Researcher: The target is an RNase H type-1 domain-containing protein from unclassified candidate division Zixibacteria, possibly just one domain of it. The binder is a nanobody, numbered sequentially along its chain.

Target: MECFFTSFIREKVSEDGKNALISFTIPDHGIVFRASFKGTVKEVEYAALLALLEFVELNPQLFKNKTLEIYSDSFTLVNQVNRRMYCSKDLEPFRNMALLMQKKIPYSLNLIPVTDNPAMQAIGIANA

Starting nanobody: QVQLQESGGGLVQAGGSLRLSCAASGRTDNISSMGWFRQAPGTEREFVAAILWLVGIAYYADSVKGRFTISIDKAKNTVYLQMNSLKPEDTAVYYCAARSFDSNGRLYEYWGQGTQVTVSS

Where does it sit?

Modeller: On a largely hydrophobic site formed by target helices spanning A47 to L58 and P93 to K104, beside strand residues such as F33 and F37. All structures and outcomes here are computed, with each effect taken from a comparison of predicted interfaces rather than a measurement.

Researcher: With the starting design as the baseline, what does I57G do? In CDR2, I57 packs against target F33, A35, F37 and A51.

Modeller: The mutant is predicted to bind much worse and has no reliable pose. Glycine probably leaves that hydrophobic patch uncovered and loosens the loop.

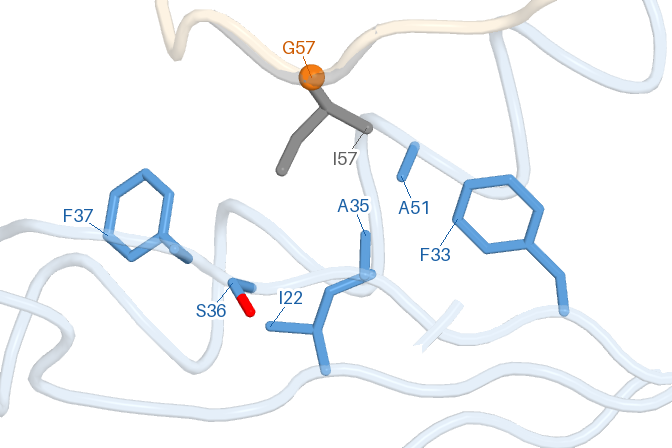
I57G near target F33, A35, F37 and A51, with the old side chain gray, the new orange and target residues blue. Only one of the repeated predictions is pictured each time, with dashes for its possible hydrogen bonds; the text follows the consensus of the predictions, so the two can differ.

Researcher: What about L52V with G105L? L52 in CDR2 rests on target L50, A51 and E54, while G105 in CDR3 grazes target E57 and K104.

Modeller: The calculation disfavors the pair, and the placement becomes uncertain. Valine may be too short to reach the helix, though either mutation could be responsible.

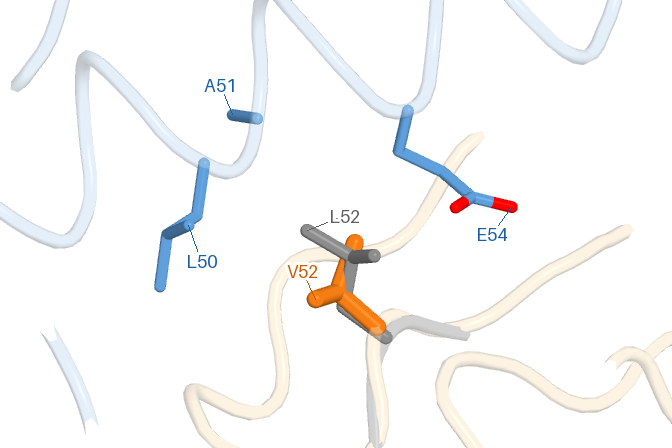
L52V beside target L50, A51 and E54.

Researcher: And L52Y with R99N? That replaces the same leucine, plus a CDR3 arginine that forms salt bridges with target E54 and E57.

Modeller: This is expected to be a far weaker binder, with no dependable pose. Tyrosine may crowd the helix, and asparagine gives up the charge pairing, but their effects cannot be separated.

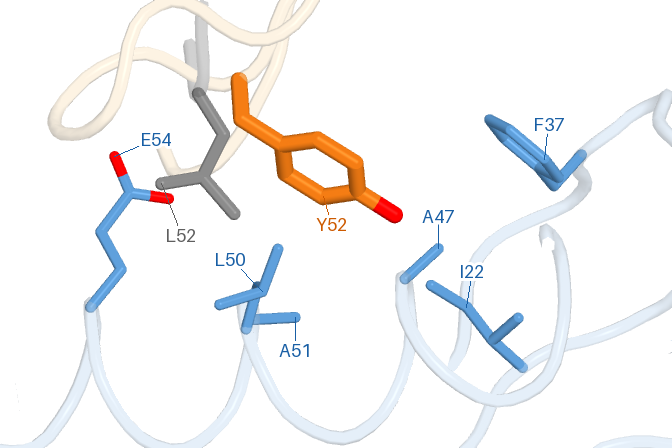
L52Y among target F37, A47, L50, A51 and E54.

Researcher: What if G105Q alone replaces the glycine at the edge of the site?

Modeller: Predicted binding is about unchanged, so the baseline stays. Glutamine only brushes target K104, apparently adding little, and binder I57 loses contact with target A35.

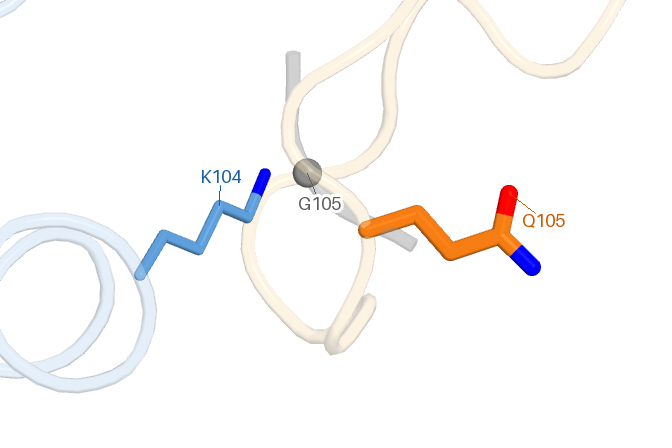
G105Q next to target K104.

Researcher: How about L52R with G105Y, again replacing the helix-facing leucine and that peripheral glycine?

Modeller: They are strongly disfavored by the calculation, which finds no convincing pose. Burying a charge near target L50 and A51 could be costly even with E54 nearby, and the tyrosine may contribute too.

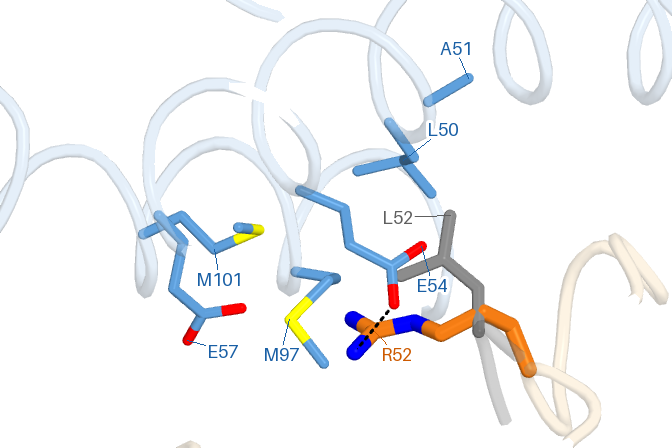
L52R near target L50, A51, E54 and E57.

Researcher: Take Y59D with Y108F. Y59 in CDR2 packs on target F33, A51, E54, F55 and L58 and hydrogen-bonds to the A51 backbone. Y108 in CDR3 leans on target L58.

Modeller: The mutant is predicted to bind far worse, and its pose is unresolved. I suspect the aspartate, which removes a well-surrounded ring and brings negative charge toward target E54, but it is not isolated.

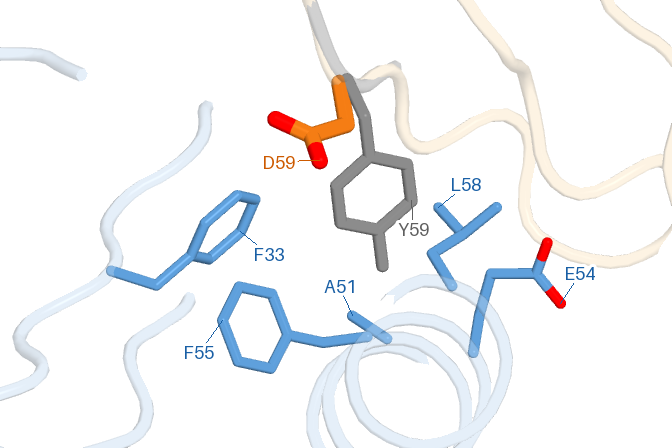
Y59D overlaid near target F33, A51, E54, F55 and L58.

Researcher: Suppose Y59D replaces that ring alongside A50L. The CDR2 alanine has only a faint contact with target L58.

Modeller: Again, a much weaker binder is expected, with no trustworthy placement. The shared mutation strengthens the suspicion of Y59D, although leucine might add crowding.

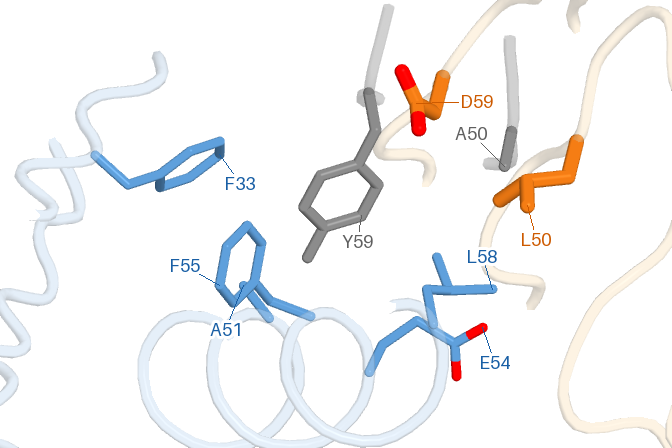
Y59D and A50L with target F33, A51, E54, F55 and L58.

Researcher: What does S32Y do? This CDR1 serine makes no consistent contact with the target.

Modeller: It is predicted to bind better and becomes the baseline. The ring packs on target L50 and M97, plausibly helping by covering hydrophobic surface on both helices. The pose also shifts: binder I57 reaches target I22, and binder F101 meets target P93 and F94. In exchange, binder L52 leaves target L50, and binder V55 leaves target A47 and F94.

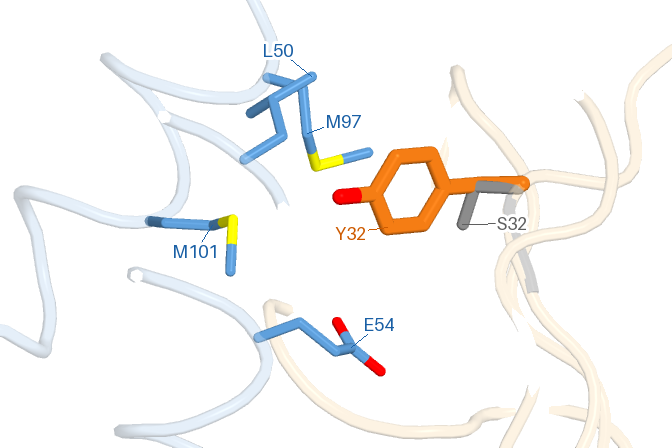
S32Y overlaid near target L50, E54, M97 and M101.

Researcher: And S33I next door? That serine starts out hydrogen-bonded to target E54 and only skims it in the new baseline.

Modeller: The calculation disfavors it heavily and settles on no pose. A branched, nonpolar side chain probably fits poorly against the carboxylate.

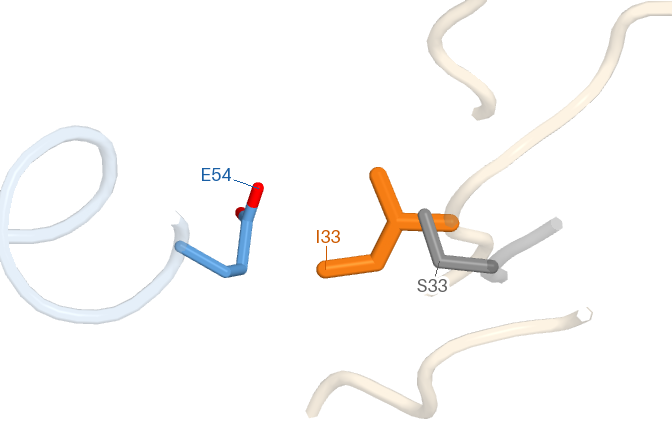
S33I beside target E54.

Researcher: What about L54W with Y59K? L54 in CDR2 touches target F94, and Y59 still lies among target F33, A51, E54, F55 and L58.

Modeller: Binding is predicted to be much worse, without a credible pose. Lysine, like aspartate, probably cannot replace the ring's packing, though the bulky tryptophan could also be at fault.

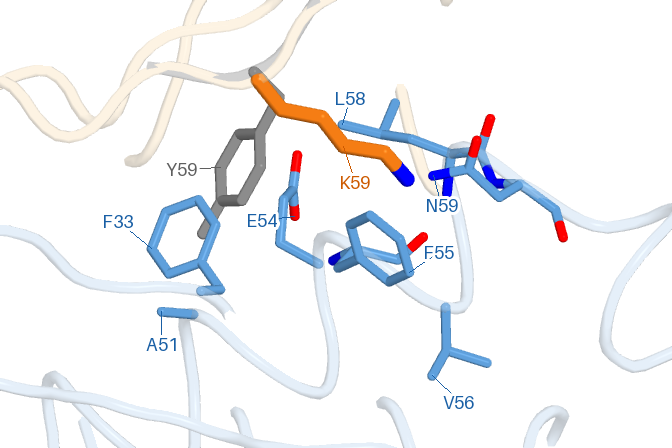
Y59K overlaid near target F33, A51, E54, F55 and L58.

Researcher: How does F101Y fare? This CDR3 phenylalanine now packs against target P93 and F94.

Modeller: It is expected to be a weaker binder. Tyrosine keeps target P93 but trades F94 for M97. Its hydroxyl may be unwelcome on such a nonpolar surface.

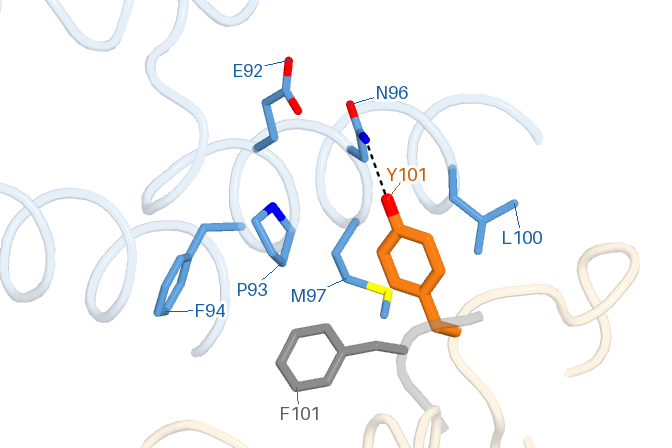
F101Y near target P93, F94, M97 and L100.

Researcher: And L52G by itself, where the leucine currently contacts target A51 and E54?

Modeller: That mutant is predicted to bind far worse and cannot be placed with confidence. Here the effect belongs to one position, suggesting that the binder needs a side chain filling the space against the helix.

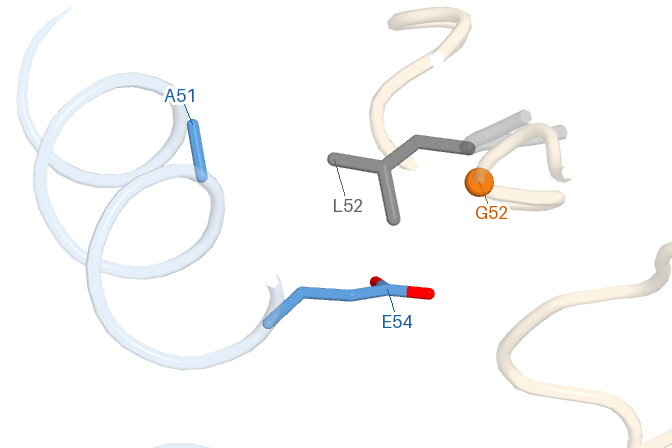
L52G beside target A51 and E54.

Researcher: What happens with A58G and G105L? A58 in CDR2 just reaches target F33, and G105 now grazes target L100.

Modeller: The pair is disfavored by the calculation. The new glycine has no lasting contact, and the leucine only brushes target K104. Binder L52 swaps target A51 for L50, and binder V55 regains target A47 and F94, while binder F101 loses target P93 and F94. These mixed changes do not single out a cause.

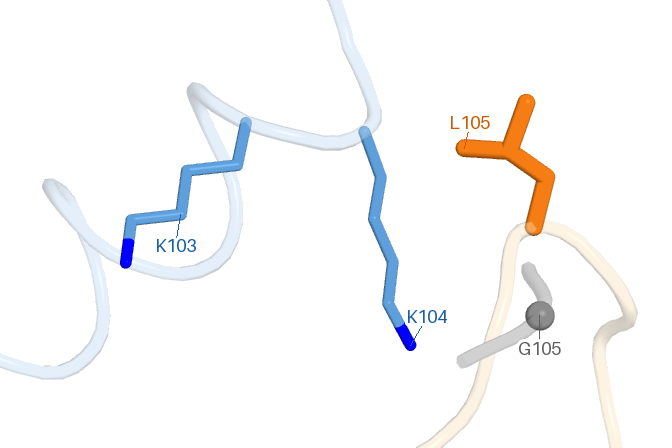
G105L overlaid near target K103 and K104.

Researcher: What if F101R replaces the ring on target P93 and F94?

Modeller: A weaker binder is expected. Arginine lies along target M97 and L100 instead. Binder Y32, L52 and V55 each gain a contact, but binder L52 leaves target A51 and binder Y108 loses a hydrogen bond to target E54. As with tyrosine, added polarity seems to suit this patch poorly.

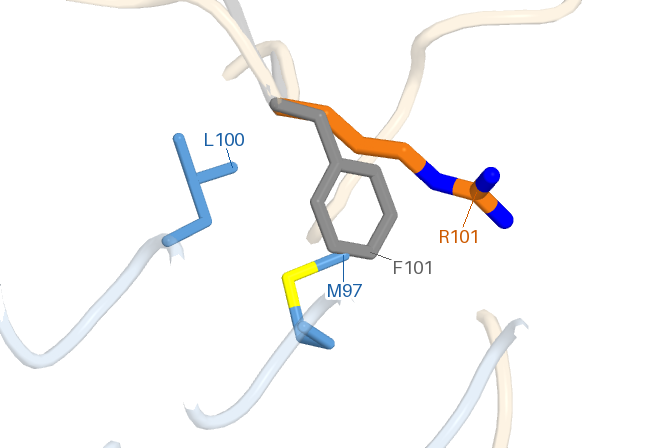
F101R overlaid near target M97 and L100.

Researcher: And Y108M, replacing the CDR3 tyrosine that makes that hydrogen bond to target E54?

Modeller: It is predicted to bind much better and is the new baseline. Methionine itself has no steady target contact. However, binder Y32 now packs on target E54 and hydrogen-bonds to the backbone of L50 and E54, while binder F101 leaves target P93 and F94. The gain looks indirect: removing one ring may let the other seat more closely.

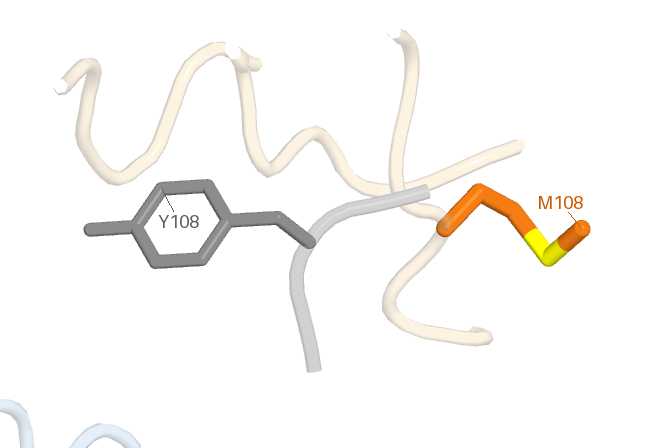
Y108M in an overlay, with no target residue near enough to draw.

Researcher: What about L52I with R99K? In this baseline the leucine packs on target L50, A51 and E54, and the arginine forms a salt bridge with E54.

Modeller: The calculation favors the pair, and both are carried forward. Isoleucine keeps all three contacts, while lysine bridges to both target E54 and E57. Preserving hydrophobic volume while engaging another acid could explain the gain, but neither mutation can be credited alone.

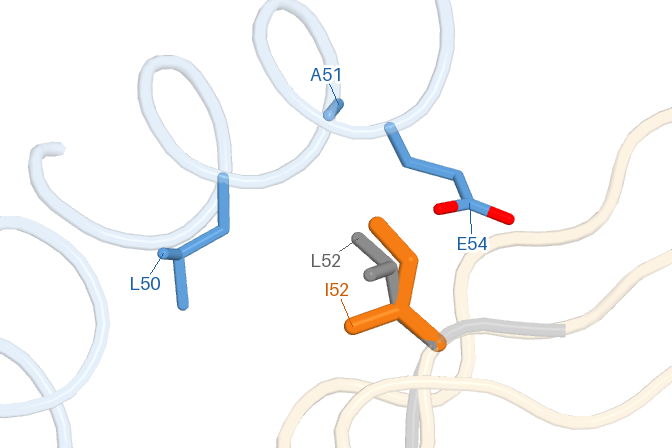
L52I against target L50, A51 and E54.

Researcher: How do V55I and R106V fare? V55 in CDR2 sits against target F37, A47 and F94. R106 in CDR3 has no regular contact at this point.

Modeller: This mutant is predicted to bind worse. The new isoleucine adds target L50, but binder I52 loses that residue and binder I57 loses target A47. The new valine engages nothing consistently. The extra bulk at binder position 55 may be displacing its neighbours.

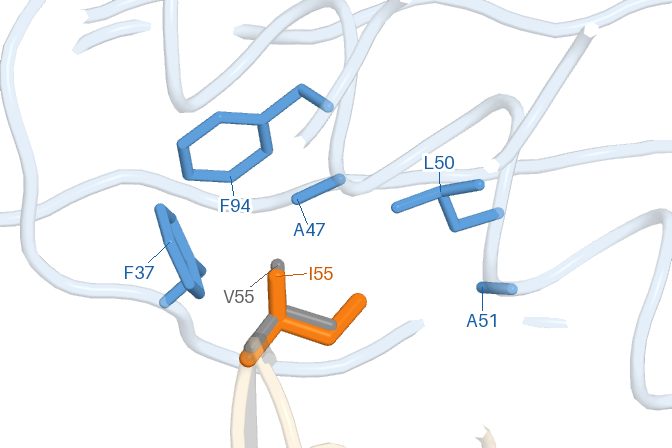
V55I among target F37, A47, L50, A51 and F94.

Researcher: And G56E in CDR2 with R106V, where neither original residue holds a steady contact?

Modeller: Expected binding is essentially the same, so the baseline stands. Neither replacement engages the target, and binder L54 loses target P93. R106V seems tolerated here, which points toward V55I as the cost in the previous mutant.

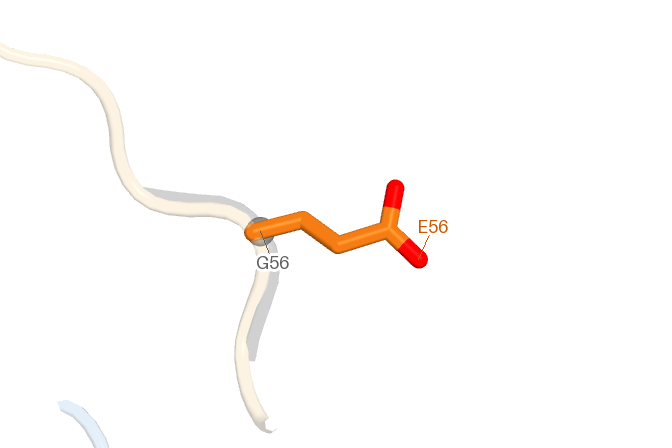
G56E, with no target residue close enough to show.

Researcher: Which design is best overall?

Modeller: The one carrying S32Y, L52I, R99K and Y108M. It has a confidently modelled interface and is expected to be a much stronger binder than the start.

Final nanobody: QVQLQESGGGLVQAGGSLRLSCAASGRTDNIYSMGWFRQAPGTEREFVAAIIWLVGIAYYADSVKGRFTISIDKAKNTVYLQMNSLKPEDTAVYYCAAKSFDSNGRLMEYWGQGTQVTVSS

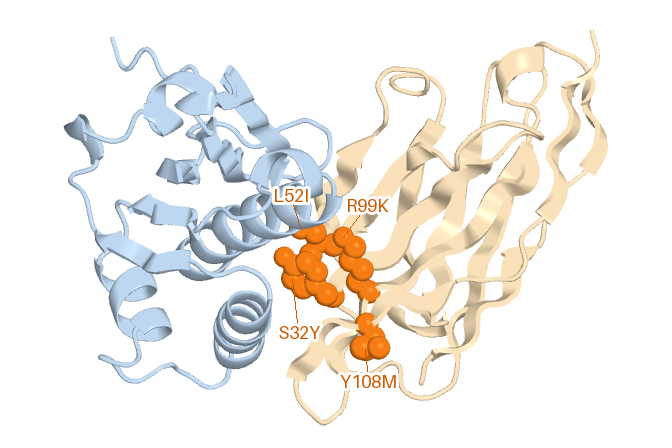
The final complex, with the target pale blue, the binder pale orange and the mutated side chains as orange spheres.

Researcher: So what does this target want from a binder?

Modeller: The predictions favor a closely fitted hydrophobic CDR2. That means a side chain of leucine or isoleucine size at binder position 52, against target L50, A51 and E54, with binder V55 and I57 covering the patch around target F37 and A47. Binder Y59 supplies broad ring packing and a backbone hydrogen bond. Across the helices, they favor binder Y32 for packing and hydrogen bonding, and a nonpolar ring at binder F101, which ends up on target M97, L100 and M101. Target E54 and E57 appear to suit a positive partner such as binder K99, with the small, polar binder S33 bonding to E54. Methionine is preferred to tyrosine at binder position 108, apparently indirectly.

In the binder, the predictions argue against glycine at 52 or 57, isoleucine at 33 and added polarity at 101. Less firmly, because those mutations come in pairs, they discourage charge at 52 or 59, valine or tyrosine at 52, and extra bulk at 55.